Mutating an antibody Fv against a bacterial helix-turn-helix protein

The target is a bacterial helix-turn-helix domain-containing protein: MTERKIALSIEEAADYTGIGRNTLRKLVEWRKLPVLKVGRKVLIKTDILEKFMEANEGRDLRDKGNVKAVTRNVAT

The starting Fv, with its heavy and light chains each numbered sequentially: VH: QVQLVQSGAEVKKPGASVKVSCKASGYTFTSYSMHWVRQAPGQGLEWMGRIIPDDGDTKYAPRLQDRVTMTRDTSTSTVYMELSSLRSEDTAVYYCARMAFFTLTYWGQGTTVTVSS VL: DVVMTQSPLSLPVTLGQPASISCKSSQSLSGGFSGFGLNWFQQRPGQSPRRLIYWVSRRASGVPDRFSGSGSGTDFTLKISRVEAEDVGVYYCMQNLKGLVTFGQGTRLEIK

Predicted structure:
């Protein structure tokens, strides 16, 4: 049965993207990659991850100043 | 100017092990996973597994998980793939390839491993 | 495991004519992403594979405009609008949706 995922763990996001888990954690820490927090779990929505990848393709993700932040739409 | 440079060709007997290296340059080594893909003569590409160099985390293809070990040395920006209990079917060209942004962006030159009696 | 099935496996083409390669996945590649996870690679004789198309339809740097990718769900296509002599080689589709990477069997393109 195929399951649609709306949010990924850091580990799942690393698997899909090839970006290391610690690099992803730094991007979250730097507020470049918005997340959902559920207790101590950190989750990345798939649409946010896609936006981040499009904005940052080819950029050095360890160069904090060069990484474009992705902002979350605010619900009304 | 990203480069992945692999170690030279190997000839091995059945039952031996082989360890292939892949040295990375031109990017931050710890940021992206490194994958290993092999290609038997006249055959297609087979994914073997990957390592995340930052923490050494590995995932292996189920067919190979009992024989393959991937390691890295962050001081030399080098990933290693070791395949044990070699068989003639393991004769192949072995590639390292860096994954970033959902794709294998750069590939090494390949390392030929020949397993013969 | 996701199985990637390419057709045809052998593709002889007259120079200057179009070519089309199909890649079908055993599972939908739409799982939470709008189009990421399907890639095409070219392997010229005696060379390493090189990235050709990523994210279904985006050309890698240095790939001529005559190459295009399309598709969604389980069905994907690589097209070459006019085949040139340098296009001889084997073409592979690849997916990595569940963290395990799988390749199609490859399509050998040859000039008649």
């Amino acid at each position: 049965m195929t399951e649609r995922k709306i949010a990924l763990s850091i580990e799942e996001a690393a698997d899909y993207t090839g970006i290391g888990r610690n690099t992803l954690r730094k991007l979250v820490e730097w507020r470049k990659l918005p997340v959902l927090k559920v207790g101590r779990k950190v989750l990345i929505k798939t649409d946010i991850l896609e936006k981040f990848m499009e904005a940052n393709e080819g950029r050095d993700l360890r160069d904090k100043g060069n990484v474009k932040a992705v902002t979350r739409n605010v619900a009304t | 100017q990203v480069q992945l440079v692999q170690s030279g060709a190997e000839v091995k007997k059945p039952g031996a092990s082989v360890k292939v290296s892949c040295k990375a340059s031109g990017y931050t080594f710890t940021s992206y996973s490194m994958h290993w893909v092999r290609q038997a003569p006249g055959q297609g590409l087979e994914w073997m597994g990957r390592i995340i160099p930052d923490d050494g985390d590995t995932k292996y293809a189920p067919r190979l998980q009992d024989r393959v070990t991937m390691t890295r040395d962050t001081s030399t920006s080098t990933v290693y793939m070791e395949l044990s209990s070699l068989r003639s079917e393991d004769t192949a060209v072995y590639y390292c390839a860096r994954m970033a942004f959902f794709t294998l962006t750069y590939w090494g030159q390949g390392t030929t491993v020949t397993v013969s009696s | 495991d996701v199985v990637m099935t390419q057709s045809p496996l052998s593709l002889p083409v007259t120079l200057g004519q179009p070519a089309s390669i199909s890649c079908k996945s055993s599972q939908s590649l739409s799982g939470g992403f709008s189009g990421f996870g399907l890639n095409w690679f070219q392997q010229r004789p005696g060379q390493s594979p090189r990235r050709l198309i990523y994210w279904v339809s985006r050309r890698a740097s240095g790939v001529p405009d005559r190459f295009s990718g399309s598709g969604s769900g389980t069905d994907f296509t690589l097209k070459i609008s006019r085949v040139e002599a340098e296009d001889v080689g084997v073409y592979y589709c690849m997916q990595n949706l569940k963290g395990l990477v799988t390749f199609g069997q490859g399509t050998r393109l040859e000039i008649k």

All structures and binding changes here come from a computational model that assesses predicted interfaces, and none is measured.

Problem. Heavy Phe102, in CDR-H3, rests against target Tyr16, Thr17 and Met53 and shares a backbone hydrogen bond with Thr17. What does Phe102Pro do?

Solution. The variant ranks lower than the start, which remains the incumbent. Proline makes no lasting contact, the pose shifts, and heavy Ser31 and Phe101 also lose their backbone bonds to the target. Proline lacks both the aromatic ring and a backbone NH, which probably unsettles the loop.

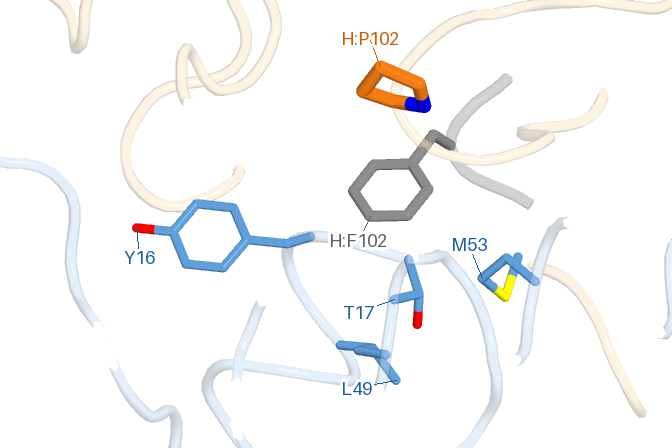
Heavy Phe102Pro, with the old side chain gray, the new one orange, and target Tyr16, Thr17, Leu49 and Met53 blue. Throughout, dashed lines are the polar contacts of just the one model drawn; some don't hold up in repeat predictions, and the text doesn't count them.

Problem. Heavy Arg50, in CDR-H2, forms a salt bridge with target Asp15. How does Arg50Ser fare?

Solution. It is predicted to bind more weakly, and its pose is too uncertain to read. A short, neutral serine presumably cannot replace the charge pairing.

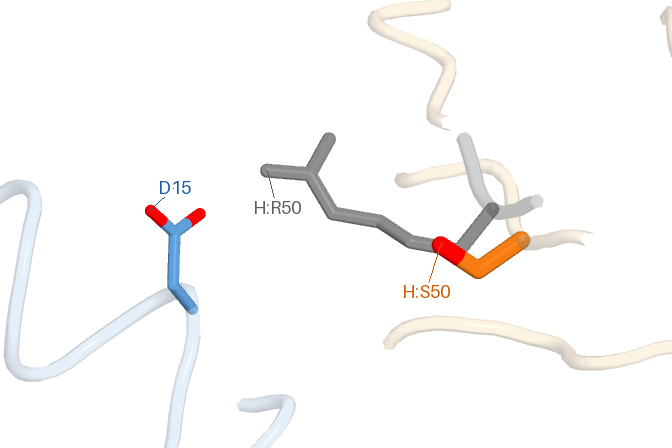
Heavy Arg50Ser beside target Asp15.

Problem. Heavy Asp54, in CDR-H2, touches and hydrogen-bonds to target Asn22 and pairs with target Arg62. What follows from Asp54His?

Solution. The mutation is computed to be unfavorable. No reliable pose emerges, so it is only an inference that this polar site prefers a small acid to a ring.

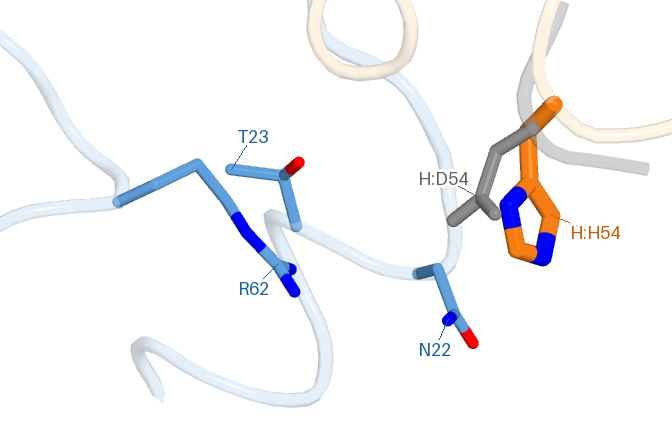
Heavy Asp54His with target Asn22, Thr23 and Arg62.

Problem. Heavy Ser33, in CDR-H1, lies against target Gly18, and their backbones share a hydrogen bond. Where does Ser33Leu rank?

Solution. It ranks higher and becomes the incumbent. The Gly18 contacts persist, and heavy Ile52 now meets target Arg21, although heavy Met99 leaves target Thr17. Glycine has no side chain, so a larger residue may fill spare room beside it while bracing CDR-H2.

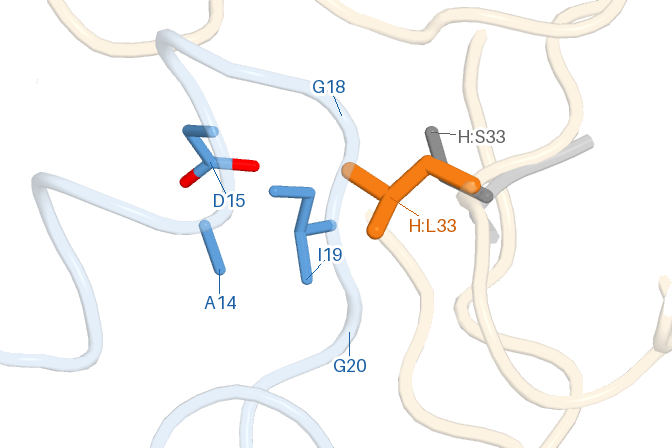
Heavy Ser33Leu with target Ala14, Asp15 and Gly18 to Gly20.

Problem. Light Arg58, in CDR-L2, makes a salt bridge with target Glu54. What is the effect of Arg58His?

Solution. Predicted binding is about the same, and the incumbent stays. Histidine has no steady partner, and the bridge from heavy Asp54 to target Arg62 also disappears. Neither pair seems decisive, perhaps because water competes for these charges.

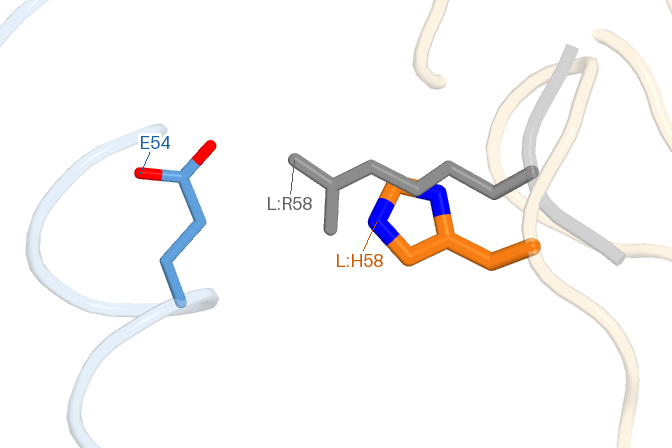
Light Arg58His beside target Glu54.

Problem. Heavy Phe102Tyr adds a hydroxyl to the ring that sits against target Tyr16, Thr17 and Met53. How does this variant compare?

Solution. It is a poorer predicted binder. Tyrosine keeps those contacts and the backbone bond, but heavy Phe101 loses target Asn56, and target Glu50 trades light Phe33 and Ser34 for a salt bridge with light Arg58. The hydroxyl may fit badly in a largely nonpolar site and displace its neighbors.

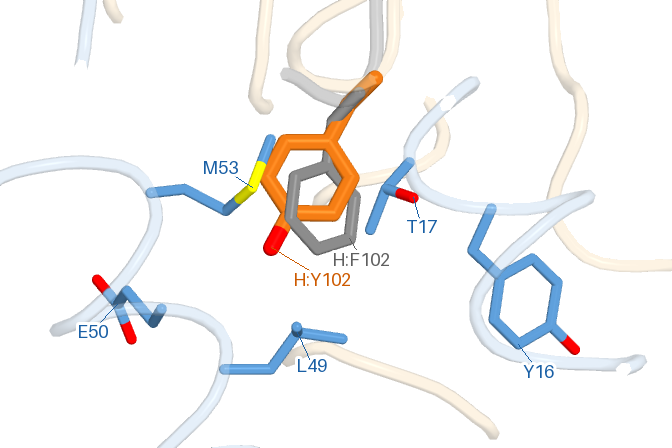
Heavy Phe102Tyr among target Tyr16, Thr17, Leu49, Glu50 and Met53.

Problem. Heavy Ser31, in CDR-H1, bonds through its backbone to the backbone of target Gly20. What happens with Ser31Gln?

Solution. The variant ranks about level with the incumbent and is not kept. Glutamine retains that bond, touches target Leu61 and hydrogen-bonds to its backbone, while heavy Phe102 and light Trp55 gain target Glu50. Contacts lost elsewhere, with target Arg62, Asn56 and Leu8, may cancel the gains.

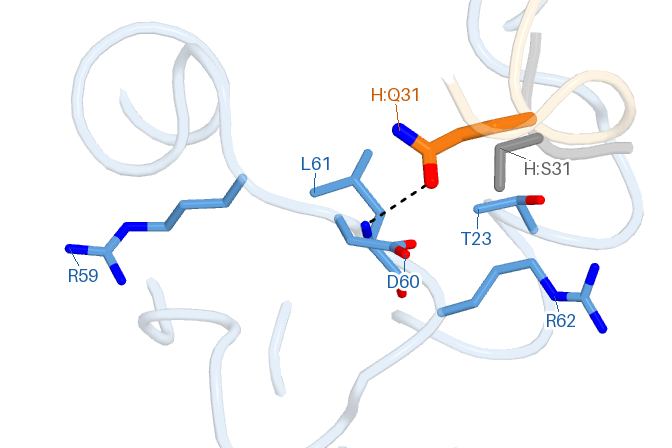
Heavy Ser31Gln with target Thr23 and Arg59 to Arg62.

Problem. Heavy Ile52, in CDR-H2, leans on target Arg21. What does Ile52Phe bring?

Solution. It is predicted to bind far more weakly. The ring reaches target Ala14 as well as Arg21, and heavy Ser31 gains a bond to target Thr23. However, heavy Asp54 loses target Arg62, and light Phe33 and Ser34 lose target Glu50. The bulky ring likely acts as a wedge, disturbing both chains.

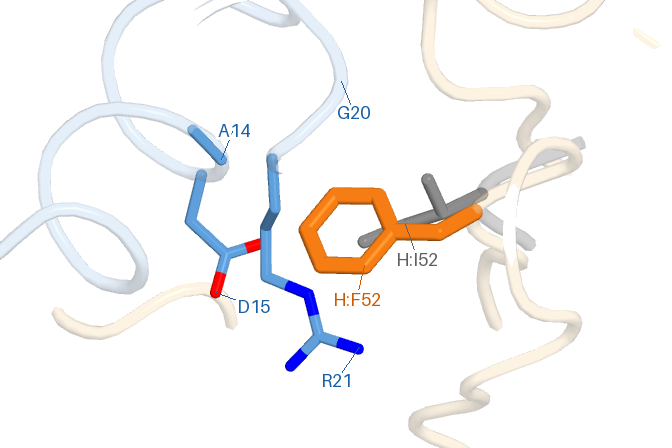
Heavy Ile52Phe with target Ala14, Asp15, Gly20 and Arg21.

Problem. Heavy Tyr32, in CDR-H1, nestles against target Ile19 and Leu61. How does Tyr32Thr rank?

Solution. It ranks far lower, with no dependable pose to inspect. Threonine is probably too short to span the two hydrophobic side chains that the ring covers.

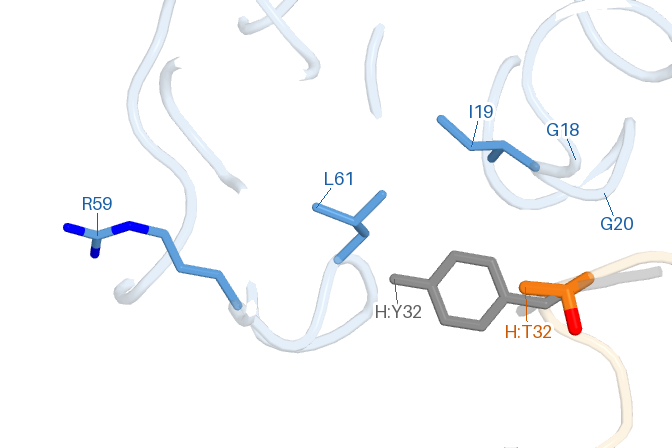
Heavy Tyr32Thr with target Gly18 to Gly20, Arg59 and Leu61.

Problem. Heavy Ser31Thr adds a methyl group to the residue whose backbone bonds to target Gly20. What is the result?

Solution. The mutation is computed to be favorable and joins heavy Leu33 in the incumbent. The backbone bond remains and nothing new appears, so the contacts do not explain the gain. One possibility is that the branched side chain steadies the loop.

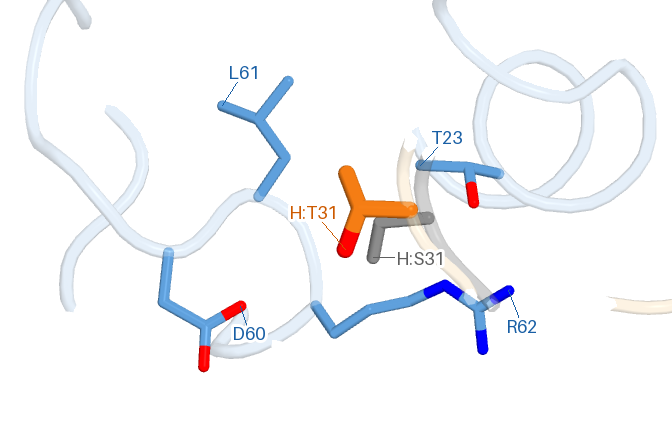
Heavy Ser31Thr with target Thr23 and Asp60 to Arg62.

Problem. In this incumbent, heavy Asp54 touches and hydrogen-bonds to target Asn22. What does the charge reversal Asp54Arg do?

Solution. The result is a poorer predicted binder. Arginine still touches Asn22 but loses the hydrogen bond, and heavy Asp57 comes close to the like charge of target Glu11. Together with the histidine result, this suggests that a compact acid suits the region of target Asn22 and Arg62.

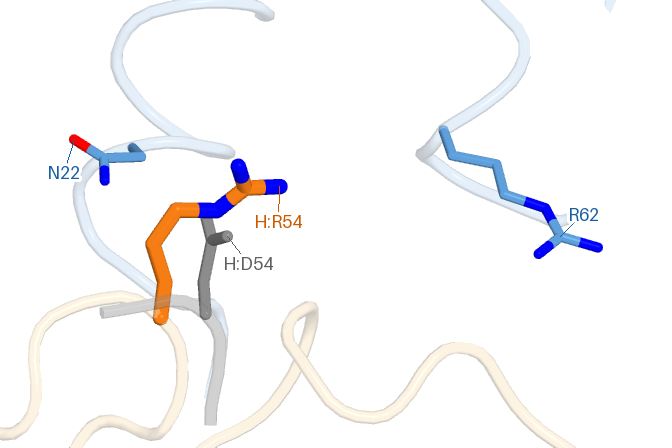
Heavy Asp54Arg with target Asn22 and Arg62.

Problem. Heavy Leu33 sits against target Gly18 and shares a backbone bond with it. How does Leu33Asn, polar but similar in size, compare?

Solution. The ranking hardly moves, so leucine stays. Asparagine keeps both contacts and adds a hydrogen bond to the backbone of target Ala14. Heavy Thr31 gains target Thr23, and heavy Met99 regains target Thr17. Shape may count for more than hydrophobicity here, with the new bond offsetting the cost of burying an amide.

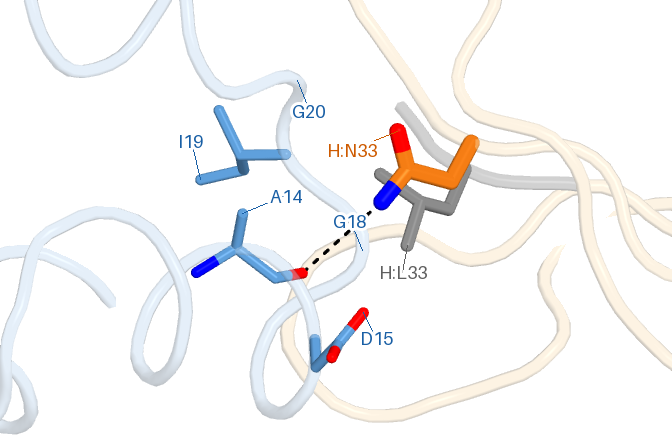
Heavy Leu33Asn with target Ala14, Asp15 and Gly18 to Gly20.

Problem. Heavy Leu33Ala shortens the same side chain beside target Gly18 to a methyl group. Where does it land?

Solution. This variant is a far poorer predicted binder. The Gly18 contacts survive, but heavy Ile52 no longer meets target Arg21. Serine and alanine both trail leucine while asparagine matches it, which points to a need for enough volume to support the neighboring loop.

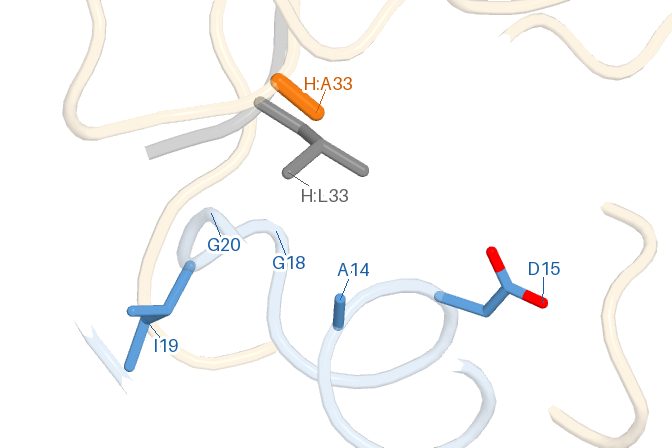
Heavy Leu33Ala with target Ala14, Asp15 and Gly18 to Gly20.

Problem. Light Lys98, in CDR-L3, hydrogen-bonds through its backbone to target Tyr16. What comes of Lys98Arg?

Solution. Computed binding is essentially unchanged, and lysine is retained. Arginine only grazes Tyr16, suggesting that the original bond contributes little.

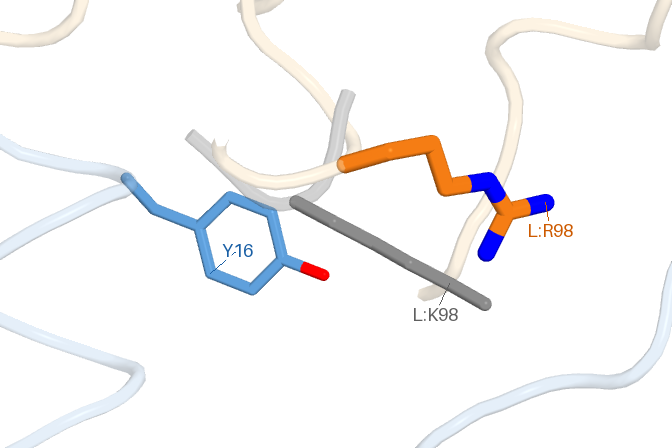
Light Lys98Arg near target Tyr16, with the old binder laid onto the new pose.

Problem. Heavy Tyr32Leu puts an aliphatic side chain in place of the ring touching target Ile19 and Leu61. How does it fare?

Solution. Weaker binding is predicted. Leucine holds Ile19 but loses Leu61. As with threonine, the likely shortfall is reach, since being hydrophobic is not enough to cover both partners.

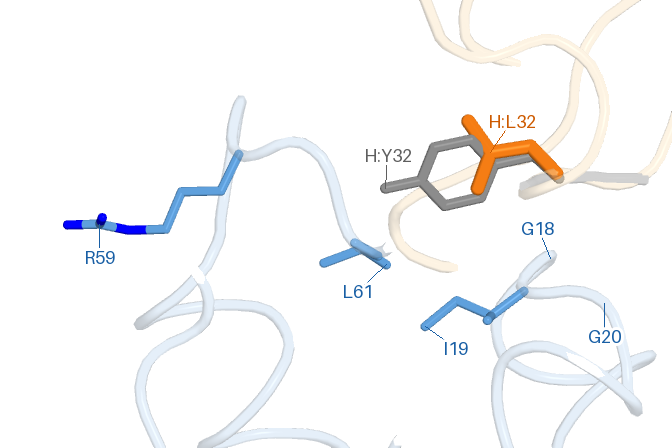
Heavy Tyr32Leu with target Gly18 to Gly20, Arg59 and Leu61.

Problem. Light Val56, in CDR-L2, has no persistent contact with the target. What does Val56Ala do?

Solution. The variant is predicted to bind more tightly and becomes the incumbent. Alanine makes no steady contact either, but light Phe36 replaces light Phe33 against target Tyr16. The effect appears indirect, perhaps because a smaller side chain lets CDR-L1 settle differently.

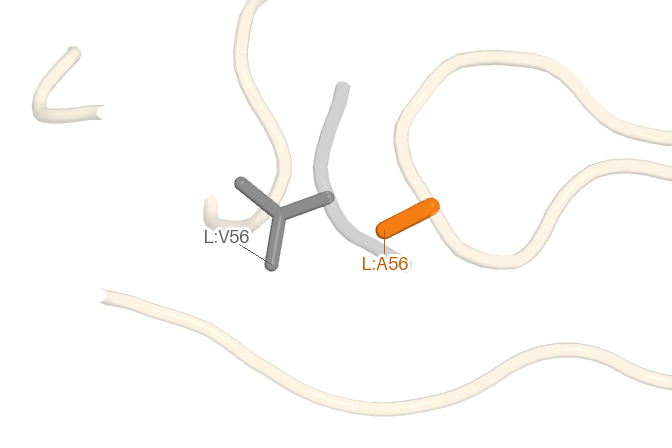
Light Val56Ala, with no target residue close enough to draw.

Problem. Heavy Ala100, in CDR-H3, just brushes target Thr17 and Gly18. What is the outcome of Ala100Tyr?

Solution. It is computed to be unfavorable, so alanine stays. Tyrosine takes over target Glu57 from heavy Phe101, which now touches target Glu54, and heavy Phe102 loses its backbone bond to target Thr17. The added ring probably pushes the loop out of register.

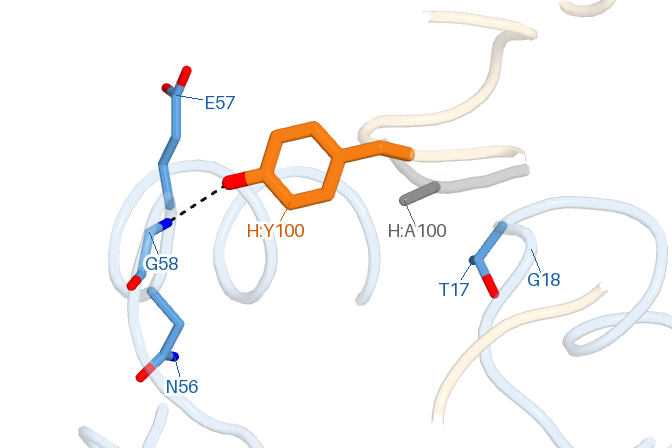
Heavy Ala100Tyr with target Thr17, Gly18 and Asn56 to Gly58.

The best design carries heavy Ser31Thr, heavy Ser33Leu and light Val56Ala. It ranks far higher than the start, and its interface is predicted with confidence. Its sequence is: VH: QVQLVQSGAEVKKPGASVKVSCKASGYTFTTYLMHWVRQAPGQGLEWMGRIIPDDGDTKYAPRLQDRVTMTRDTSTSTVYMELSSLRSEDTAVYYCARMAFFTLTYWGQGTTVTVSS VL: DVVMTQSPLSLPVTLGQPASISCKSSQSLSGGFSGFGLNWFQQRPGQSPRRLIYWASRRASGVPDRFSGSGSGTDFTLKISRVEAEDVGVYYCMQNLKGLVTFGQGTRLEIK

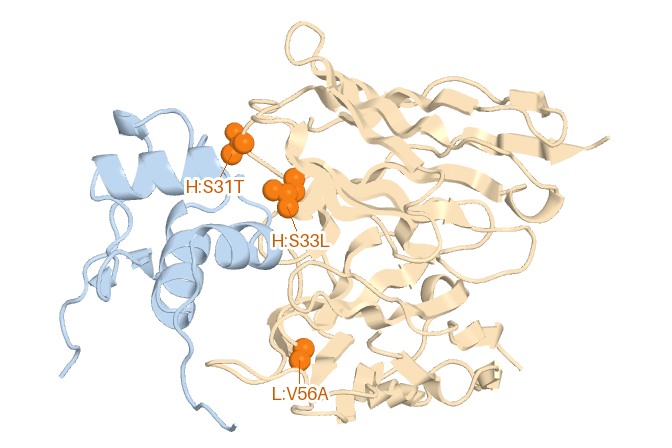
The final complex, with the target pale blue, the binder pale orange and the side chains that differ from the start as orange spheres.

The predictions favor a binder that grips the target's backbone from Thr17 to Gly20, using the backbones of heavy Thr31, Leu33, Phe101 and Phe102. Around those bonds they favor aromatic packing, with heavy Tyr32 across target Ile19 and Leu61, and heavy Phe102 against target Tyr16 and Met53. Heavy position 33 does best with a medium side chain such as leucine or asparagine, and heavy position 31 with threonine.

Among the charged residues, the predictions favor keeping heavy Arg50 opposite target Asp15, and heavy Asp54 beside target Asn22 and Arg62. The light chain tolerates histidine at 58 and arginine at 98, and prefers alanine to valine at 56. The changes to avoid are shrinking heavy Tyr32 or Leu33, putting proline or tyrosine at heavy 102, and adding large rings at heavy 52 or 100, where a new local contact comes with losses elsewhere in the modelled interface.